# Reading an antibody interface on small ubiquitin-related modifier

How does an antibody grip a patch of hydrophobic side chains ringed by charges? That is the problem posed by small ubiquitin-related modifier (SUMO), where an exposed strand runs beside a helix rich in charged residues. A binder has to cover nonpolar surface while finding partners for the polar groups it buries.

Target sequence: MSEEKPKEGVKTENDHINLKVAGQDGSVVQFKIKRHTPLSKLMKAYCERQGLSMRQIRFRFDGQPISETDTPAQLEMEDEDTIDVFQQQTGGVRGGQLPLGCSP

Starting antibody Fv: VH: EVQLVESGGGLVQPGGSLRLSCAASGFTSSDYETHWVRQAPGKGLEWVASIYGGGDMVSYADSVKGRFTISADTSKNTAYLQMNSLRAEDTAVYYCARQLEVLRGGGGTLSLTAYWGQGTLVTVSS VL: DIQMTQSPSSLSASVGDRVTITCRASQSINNGLAWYQQKPGKAPKLLIYSASSLLSGVPSRFSGSRSGTDFTLTISSLQPEDFATYYCQQNYNPPYKTFGQGTKVEIK

Predicted starting complex, target first:
């Protein structure tokens, strides 16, 4: 009885999950991240790939801010969960009206 | 001096396995992204897989999902590509590449795929 | 999947010519576009990142631009060492780091 399909299916690493990062513009970027990795690494990678500064955006899960030391395991994230991204001062001021704030 | 050296290529039958290695030297940090990019003879470049650091984050091209596994040993500054269930269309030169980090104005860091190895040839044929 | 459509597939040009290569993304990738040069038997070489930023050491005759999802690599005055194959790559979404199919620039 050898055939066949026993293949092993895809052997994902047991400690990784897929997370979606959703922007206000409807964009979605996917990451496969270890459950015990600080989410600050995902946030840094997102910013570096989007051309954004960490100071200009905020990340939320289930409506709550994500702190730099939070992990997917600590927040009890499940596979295919979504992290939402918000501009800190979206749109900003053009032409010298209100300045775009840098975070403190 | 920064160097990337691929190894582990060779001739293998369809359905077989190979493990490629990408040894990095001259880097001072293990938090770089490492990428595998392949090029079939006479064809263009195809991204295969990426890993951040020691495996904190990974990603794969659809053409290799379920068959290839990317991993790293940060203590050896080495990334690996385990290739299983190989097919004729996996025949290619496999390059590893690493990110150069450049500081941006405004306090961010930009990662550029600027360091490349010489490539290692994988041939899948009966 | 994000698909990158690169054109032309090849072109012939003389030293001194202005050369333009185009890459179109199937959806928005913001500025997440890089250009590479590859000569036969060699690894690719990064020229331009973030659509228009020149890597240190790349000659200023190379430039990149973006209009929406259309990206252009321009060589303002082609030199003998510029005869090579050029690839665009999107690196906006990691599992979809897709290369264009390449443009071979040949001597006329």
């Amino acid at each position: 009885m050898s055939e066949e399909k026993p293949k092993e299916g895809v052997k994902t690493e047991n400690d990784h999950i897929n997370l979606k990062v959703a922007g206000q513009d409807g964009s979605v970027v996917q990451f496969k991240i270890k459950r015990h990795t600080p989410l600050s690494k995902l946030m840094k990678a997102y910013c570096e790939r989007q051309g954004l500064s960490m100071r200009q955006i905020r990340f939320r899960f289930d409506g709550q801010p994500i702190s730099e030391t939070d992990t997917p395991a600590q927040l009890e994230m499940e596979d295919e969960d979504t992290i939402d991204v918000f501009q800190q001062q979206t749109g900003g001021v053009r032409g010298g009206q209100l300045p775009l704030g840098c975070s403190p | 001096e920064v160097q990337l050296v691929e190894s582990g290529g060779g001739l293998v039958q369809p359905g077989g396995s190979l493990r490629l290695s990408c040894a990095a030297s001259g880097f001072t940090s293990s938090d770089y992204e490492t990428h595998w990019v392949r090029q079939a003879p006479g064809k263009g470049l195809e991204w295969v897989a990426s890993i951040y650091g020691g495996g904190d984050m990974v990603s794969y091209a659809d053409s290799v999902k379920g068959r290839f596994t990317i991993s790293a040993d940060t203590s050896k500054n080495t990334a690996y590509l385990q290739m299983n269930s190989l097919r004729a269309e996996d025949t290619a030169v496999y390059y590893c590449a690493r990110q150069l980090e450049v500081l941006r104005g405004g306090g961010g860091t930009l990662s550029l795929t600027a360091y490349w190895g010489q490539g290692t040839l994988v041939t899948v044929s009966s | 999947d994000i698909q990158m459509t690169q054109s032309p597939s090849s072109l012939s040009a003389s030293v001194g010519d202005r050369v333009t290569i185009t890459c179109r993304a199937s959806q928005s990738i913001n500025n997440g576009l890089a250009w590479y040069q590859q000569k036969p038997g060699k690894a690719p070489k990064l020229l331009i990142y973030s659509a228009s930023s020149l890597l240190s050491g790349v000659p200023s005759r190379f430039s990149g631009s973006r209009s929406g999802t259309d990206f252009t690599l321009t060589i303002s005055s082609l030199q003998p060492e510029d005869f090579a194959t050029y690839y665009c790559q999107q690196n906006y979404n990691p599992p979809y780091k897709t290369f264009g199919q390449g443009t071979k620039v040949e001597i006329k």

All structures and binding changes here are computed, not measured in the lab. Antibody residues carry the tag HC (heavy chain) or LC (light chain), and untagged residues belong to the target. Numbering is sequential along each chain.

At the start, CDR-H2 pairs its backbone with the target's K32 and K34, while HC M57 nestles against F31, I33, K41 and L42. CDR-H3 reaches E48 and G51, and CDR-L3 meets V29, F31, R49 and Q50. Each variant is built on and compared with the template, the best design so far.

## 1. HC Y52K and HC G106W

Q: Can I order HC Y52K with HC G106W without worrying about losing binding?

A: No, predicted binding drops sharply. In the template, HC Y52 rests against K41 and HC G106 grazes R55. The variant cannot be placed reliably, so its contacts are unknown. A lysine may repel K41, or tryptophan may crowd the loop, but the effects cannot be separated.

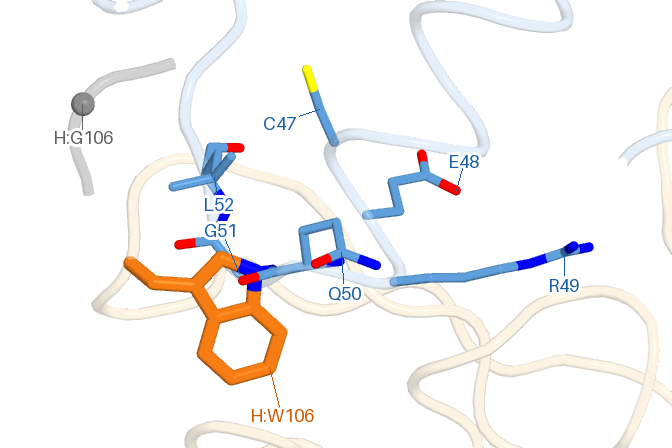
HC G106W is overlaid on the template's pose near target residues C47 to L52, with the old side chain gray, the new one orange and the target blue. These views use one predicted model apiece and draw its polar contacts as dashes; the text goes by what most predictions agree on, which may be fewer bonds.

## 2. LC N91D

Q: I'm tempted to drop LC N91D from the panel. Would that mean missing a better binder?

A: No, drop it; predicted binding declines. LC N91 only brushes R49. An aspartate near an arginine suggests a salt bridge, but the variant has no dependable pose, so contacts cannot explain the decline.

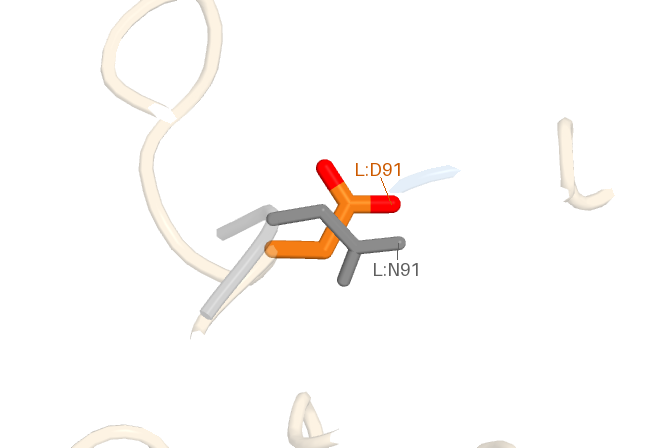
LC N91D is overlaid on the template's pose, with no target residue close enough to draw.

## 3. HC S111A

Q: Is binding impaired by HC S111A?

A: Not at all; it is predicted to improve. HC S111 hydrogen-bonds to E48. In a shifted pose, alanine lies against E48 and bonds to it backbone to backbone, while LC Y92 gains hydrogen bonds to D25 and S27. Losing the hydroxyl may let the loop seat better. This variant becomes the template.

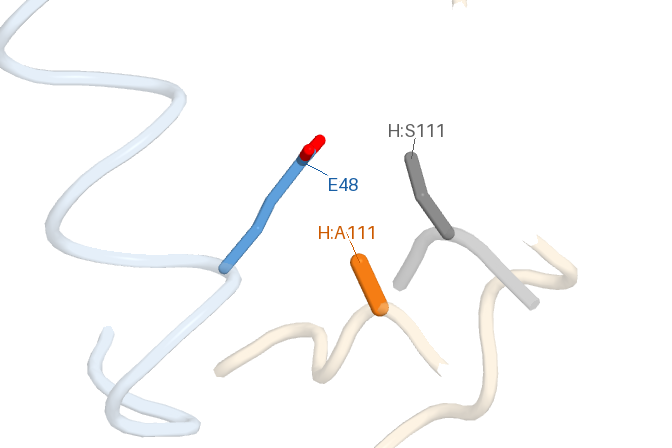
HC S111A is shown with the target's E48.

## 4. HC G108S

Q: Can I order HC G108S without putting binding at risk?

A: No, binding is expected to drop. HC G108 skims G51, L52 and S53. Serine makes firmer contact with S53, but LC Y92 loses its bond to D25. The loop may need glycine's flexibility more than the added contact.

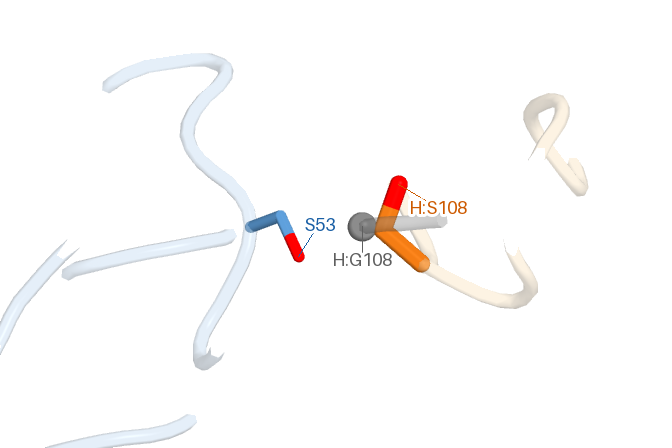
HC G108S is shown by the target's S53, with the old binder overlaid on the new pose.

## 5. HC V58L

Q: Would dropping HC V58L from the panel mean missing a better binder?

A: No, drop it; modelled binding declines. HC V58 touches H16 and K32 and pairs with the K32 backbone. Leucine keeps the backbone bond and H16 but loses the side-chain contact with K32. Valine's compact, beta-branched shape probably suits this strand pairing better.

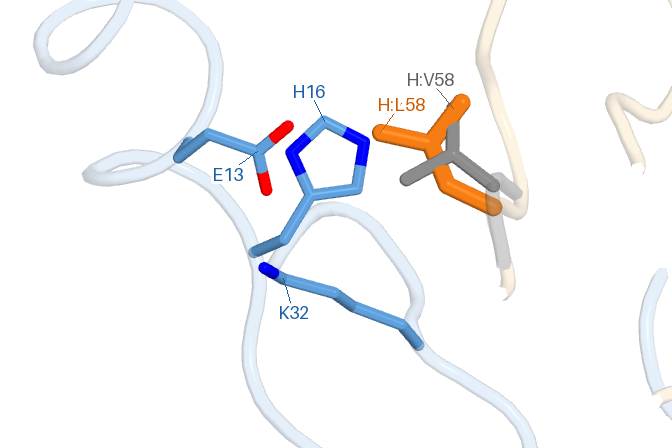
HC V58L is shown with the target's E13, H16 and K32.

## 6. HC E101L and HC G106S

Q: Is binding impaired by HC E101L with HC G106S?

A: Not at all; predicted binding is enhanced. HC E101 forms a salt bridge with K44 but sits close to the like-charged E48. Leucine lies against both, plausibly easing that repulsion, and HC D31 takes over the bridge. HC G106 grazes S53 and Q56, whereas serine there has no lasting contact.

Elsewhere, HC G108 gains a backbone bond with M54, though HC E33 now nears E48 and the bonds from LC Y92 to D25 and LC N93 to V28 lapse. Neither mutation can take sole credit, and both enter the template.

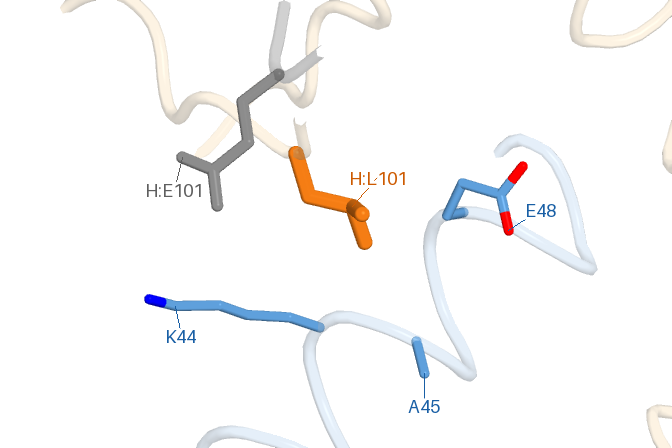
HC E101L is shown by the target's K44, A45 and E48, with the old binder overlaid on the new pose.

## 7. HC T113L and LC P94G

Q: Can I order HC T113L with LC P94G without worrying about losing binding?

A: Yes, predicted binding improves. HC position 113 has no persistent target contact before or after. LC P94 leans on V29, F31 and R49, while glycine instead uses its backbone to bond with V28 and R49. Unlike proline, it has an amide hydrogen to offer a strand edge.

The pose shifts, bringing HC L110 against G51 and HC A111 back to E48. HC E33 leaves E48, and the salt bridges from HC E33 to R49 and HC D31 to K44 disappear. The glycine is the more visible explanation, but it is not tested alone. Both mutations join the template.

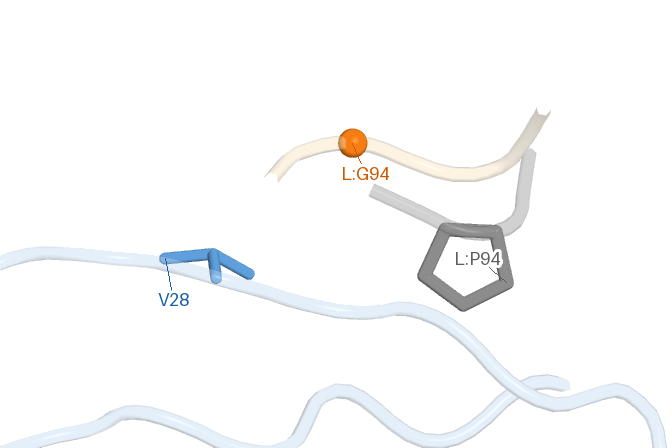
LC P94G is shown by the target's V28, with the old binder overlaid on the new pose.

## 8. HC G108P

Q: I'm tempted to drop HC G108P. Would I miss a better binder?

A: No, drop it; computed binding falls steeply. Proline presses on G51, L52 and S53, which glycine only skims. The pose moves, however, and LC N91 loses a hydrogen bond and close contact with R49. As with serine, more local contact seems to come at the light chain's expense.

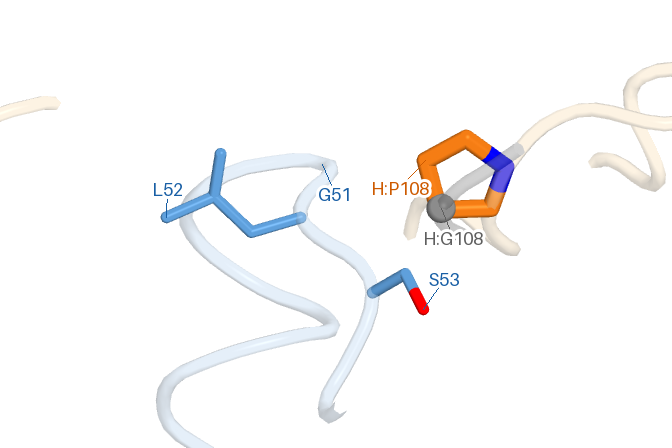
HC G108P is shown with the target's G51, L52 and S53.

## 9. LC N30Y and LC N93D

Q: Is binding impaired by LC N30Y with LC N93D?

A: Yes, severely, in the prediction. LC N30 has no stable contact, while tyrosine reaches D25, P99 and C102. LC D93 keeps the asparagine's bond to the V28 backbone but rests on V28 instead of S27. HC E33 regains its bridge to R49, yet LC N91 loses its hold on that arginine. This may be the costly change, and either mutation could cause it.

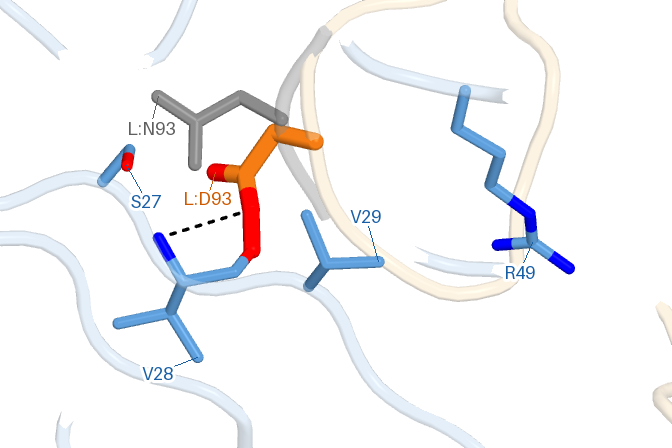
LC N93D is shown with the target's S27, V28, V29 and R49.

## 10. HC R104Y and HC G108S

Q: Can I safely order HC R104Y with HC G108S?

A: No, a large drop in binding is predicted. Tyrosine settles against G51, which HC R104 only grazes. Serine turns glycine's light touch into contact with L52 and hydrogen bonds to the G51 and S53 backbones. These gains do not explain the drop. HC G108S fares worse alone on an earlier template, so it may contribute here too.

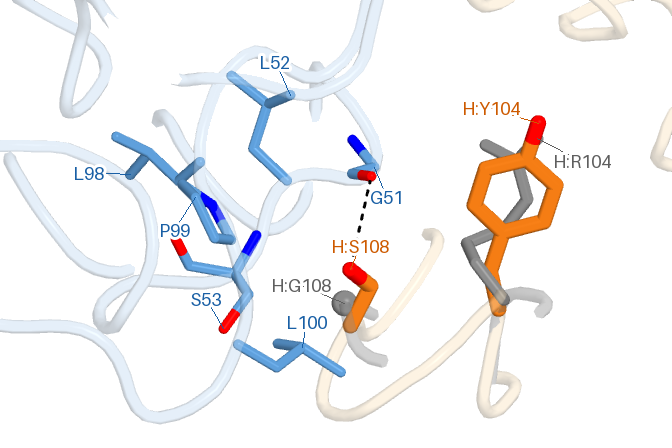
HC R104Y and HC G108S are shown with target residues G51 to S53 and L98 to L100.

## 11. LC S53L and LC Y92R

Q: Would leaving out LC S53L with LC Y92R mean missing a better binder?

A: No, leave it out; predicted binding is far weaker. LC S53 has no regular target contact, but LC Y92 bonds to D25 in this template, lies against S27 and Q50, and reaches Q50 through its backbone. No trustworthy pose emerges for the variant. Losing the tyrosine is the likelier cause, though it is not isolated.

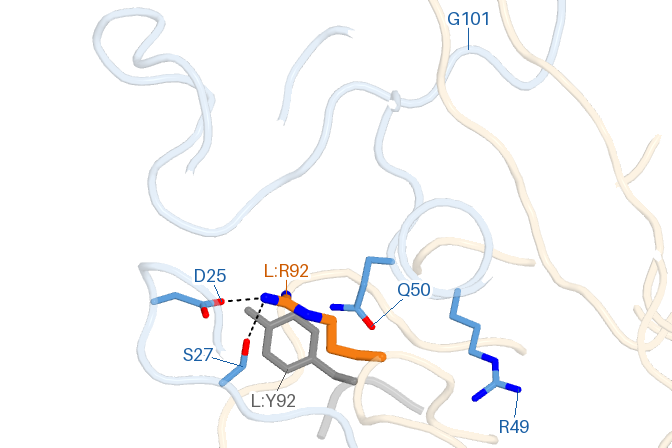
LC Y92R is shown with the target's D25, S27, R49, Q50 and G101.

## 12. LC N91D and LC G94P

Q: Is binding impaired by LC N91D with LC G94P?

A: Yes, the model has it greatly impaired. LC N91 hugs R49 and hydrogen-bonds to it, whereas aspartate hardly reaches it. Restoring proline swaps glycine's backbone bonds to V28 and R49 for contact with V29 and R49. LC Y92 slips from Q50 and LC N93 from S27. HC E33 bridges to R49 again, but this apparently cannot offset a loosened CDR-L3.

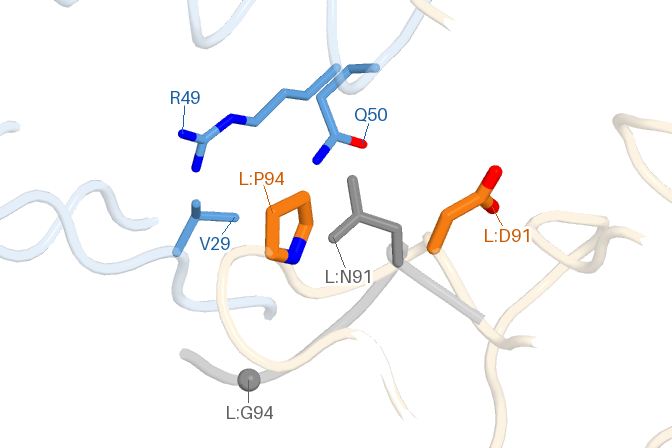
LC N91D and LC G94P are shown by the target's V29, R49 and Q50, with the old binder overlaid on the new pose.

## 13. HC G55P

Q: Can I order HC G55P without worrying about losing binding?

A: No, predicted binding drops. The HC G55 backbone bonds to H16, while proline merely brushes K34. HC Y52 leaves K41, HC D56 loses its bond to T37, and HC E33 approaches the like-charged E48. New links form from HC G53 to K41 and HC D56 to K34, but the rigid ring probably distorts a turn that already fits.

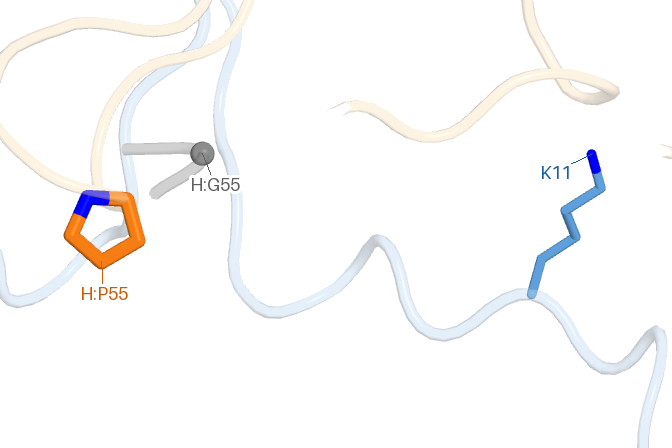
HC G55P is shown with the target's K11.

## 14. HC A111S and LC N91D

Q: I'm tempted to drop HC A111S with LC N91D. Would I miss a better binder?

A: No, drop it; predicted binding declines sharply. Serine keeps alanine's contacts with E48, but aspartate again gives up the hold on R49. The pose shifts, with HC L101 meeting E48 and HC R104 meeting G51, while CDR-L3 loses contacts with D25, V28 and Q50. That pattern points toward LC N91D, although the serine may share the blame.

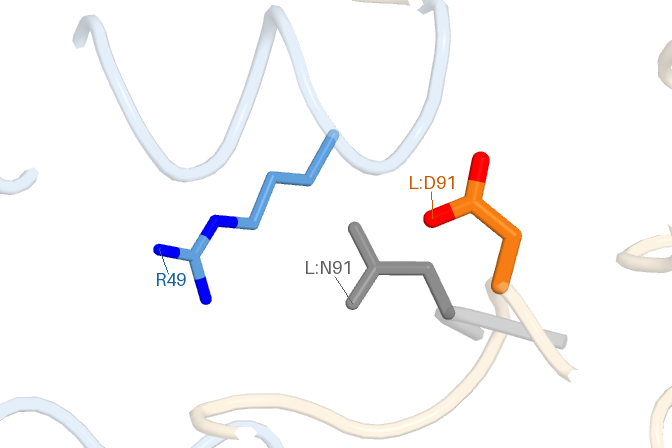
LC N91D is shown with the target's R49.

## 15. HC Y52D and HC T109F

Q: Is binding impaired by HC Y52D with HC T109F?

A: Yes, it is predicted to be heavily impaired. HC Y52 lies against K41, and HC T109 lightly touches C47, E48, G51 and L52. The variant's pose is too uncertain to read. Both charges tried at HC 52 accompany large losses, hinting that the aromatic ring matters, but each comes with a bulky CDR-H3 mutation that could be responsible.

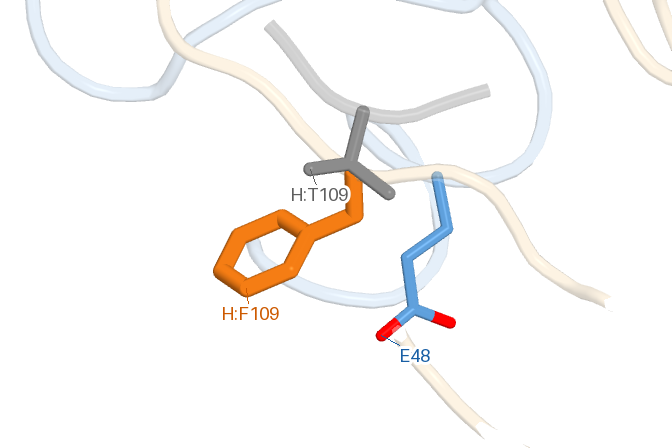
HC T109F is shown with the target's E48.

## What this target wants

The best design is variant 7, carrying HC E101L, HC G106S, HC S111A, HC T113L and LC P94G. Its interface is modelled with confidence, and its predicted binding is far better than the start's.

Final sequence: VH: EVQLVESGGGLVQPGGSLRLSCAASGFTSSDYETHWVRQAPGKGLEWVASIYGGGDMVSYADSVKGRFTISADTSKNTAYLQMNSLRAEDTAVYYCARQLLVLRGSGGTLALLAYWGQGTLVTVSS VL: DIQMTQSPSSLSASVGDRVTITCRASQSINNGLAWYQQKPGKAPKLLIYSASSLLSGVPSRFSGSRSGTDFTLTISSLQPEDFATYYCQQNYNGPYKTFGQGTKVEIK

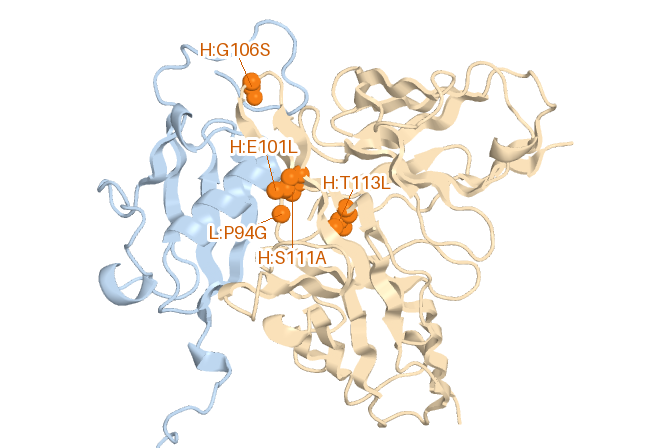
The final complex has the target in pale blue, the binder in pale orange and side chains that differ from the start as orange spheres.

The predictions favor backbone pairing along the target's exposed strand: HC D56 with K34, HC V58 with K32 and LC G94 with V28. In CDR-H2, they favor valine at HC 58 and glycine at HC 55. The best design also retains hydrophobic HC M57 against I33, K41 and L42, with aromatic HC Y52 and acidic HC D56 at K41.

Near E48, the preferred designs have nonpolar side chains, alanine at HC 111 and leucine at HC 101. In CDR-L3, they keep neutral LC N91 on R49, LC Y92 spanning D25, S27 and Q50, and LC N93 bonded to the V28 backbone.

The predictions argue against aspartate at LC 91, proline at HC 55, and serine or proline at HC 108. Charges at HC 52 and arginine at LC 92 are also suspect, though tested only in pairs. Added contact with the G51 to S53 loop appears to be a poor trade when it loosens the light chain's hold.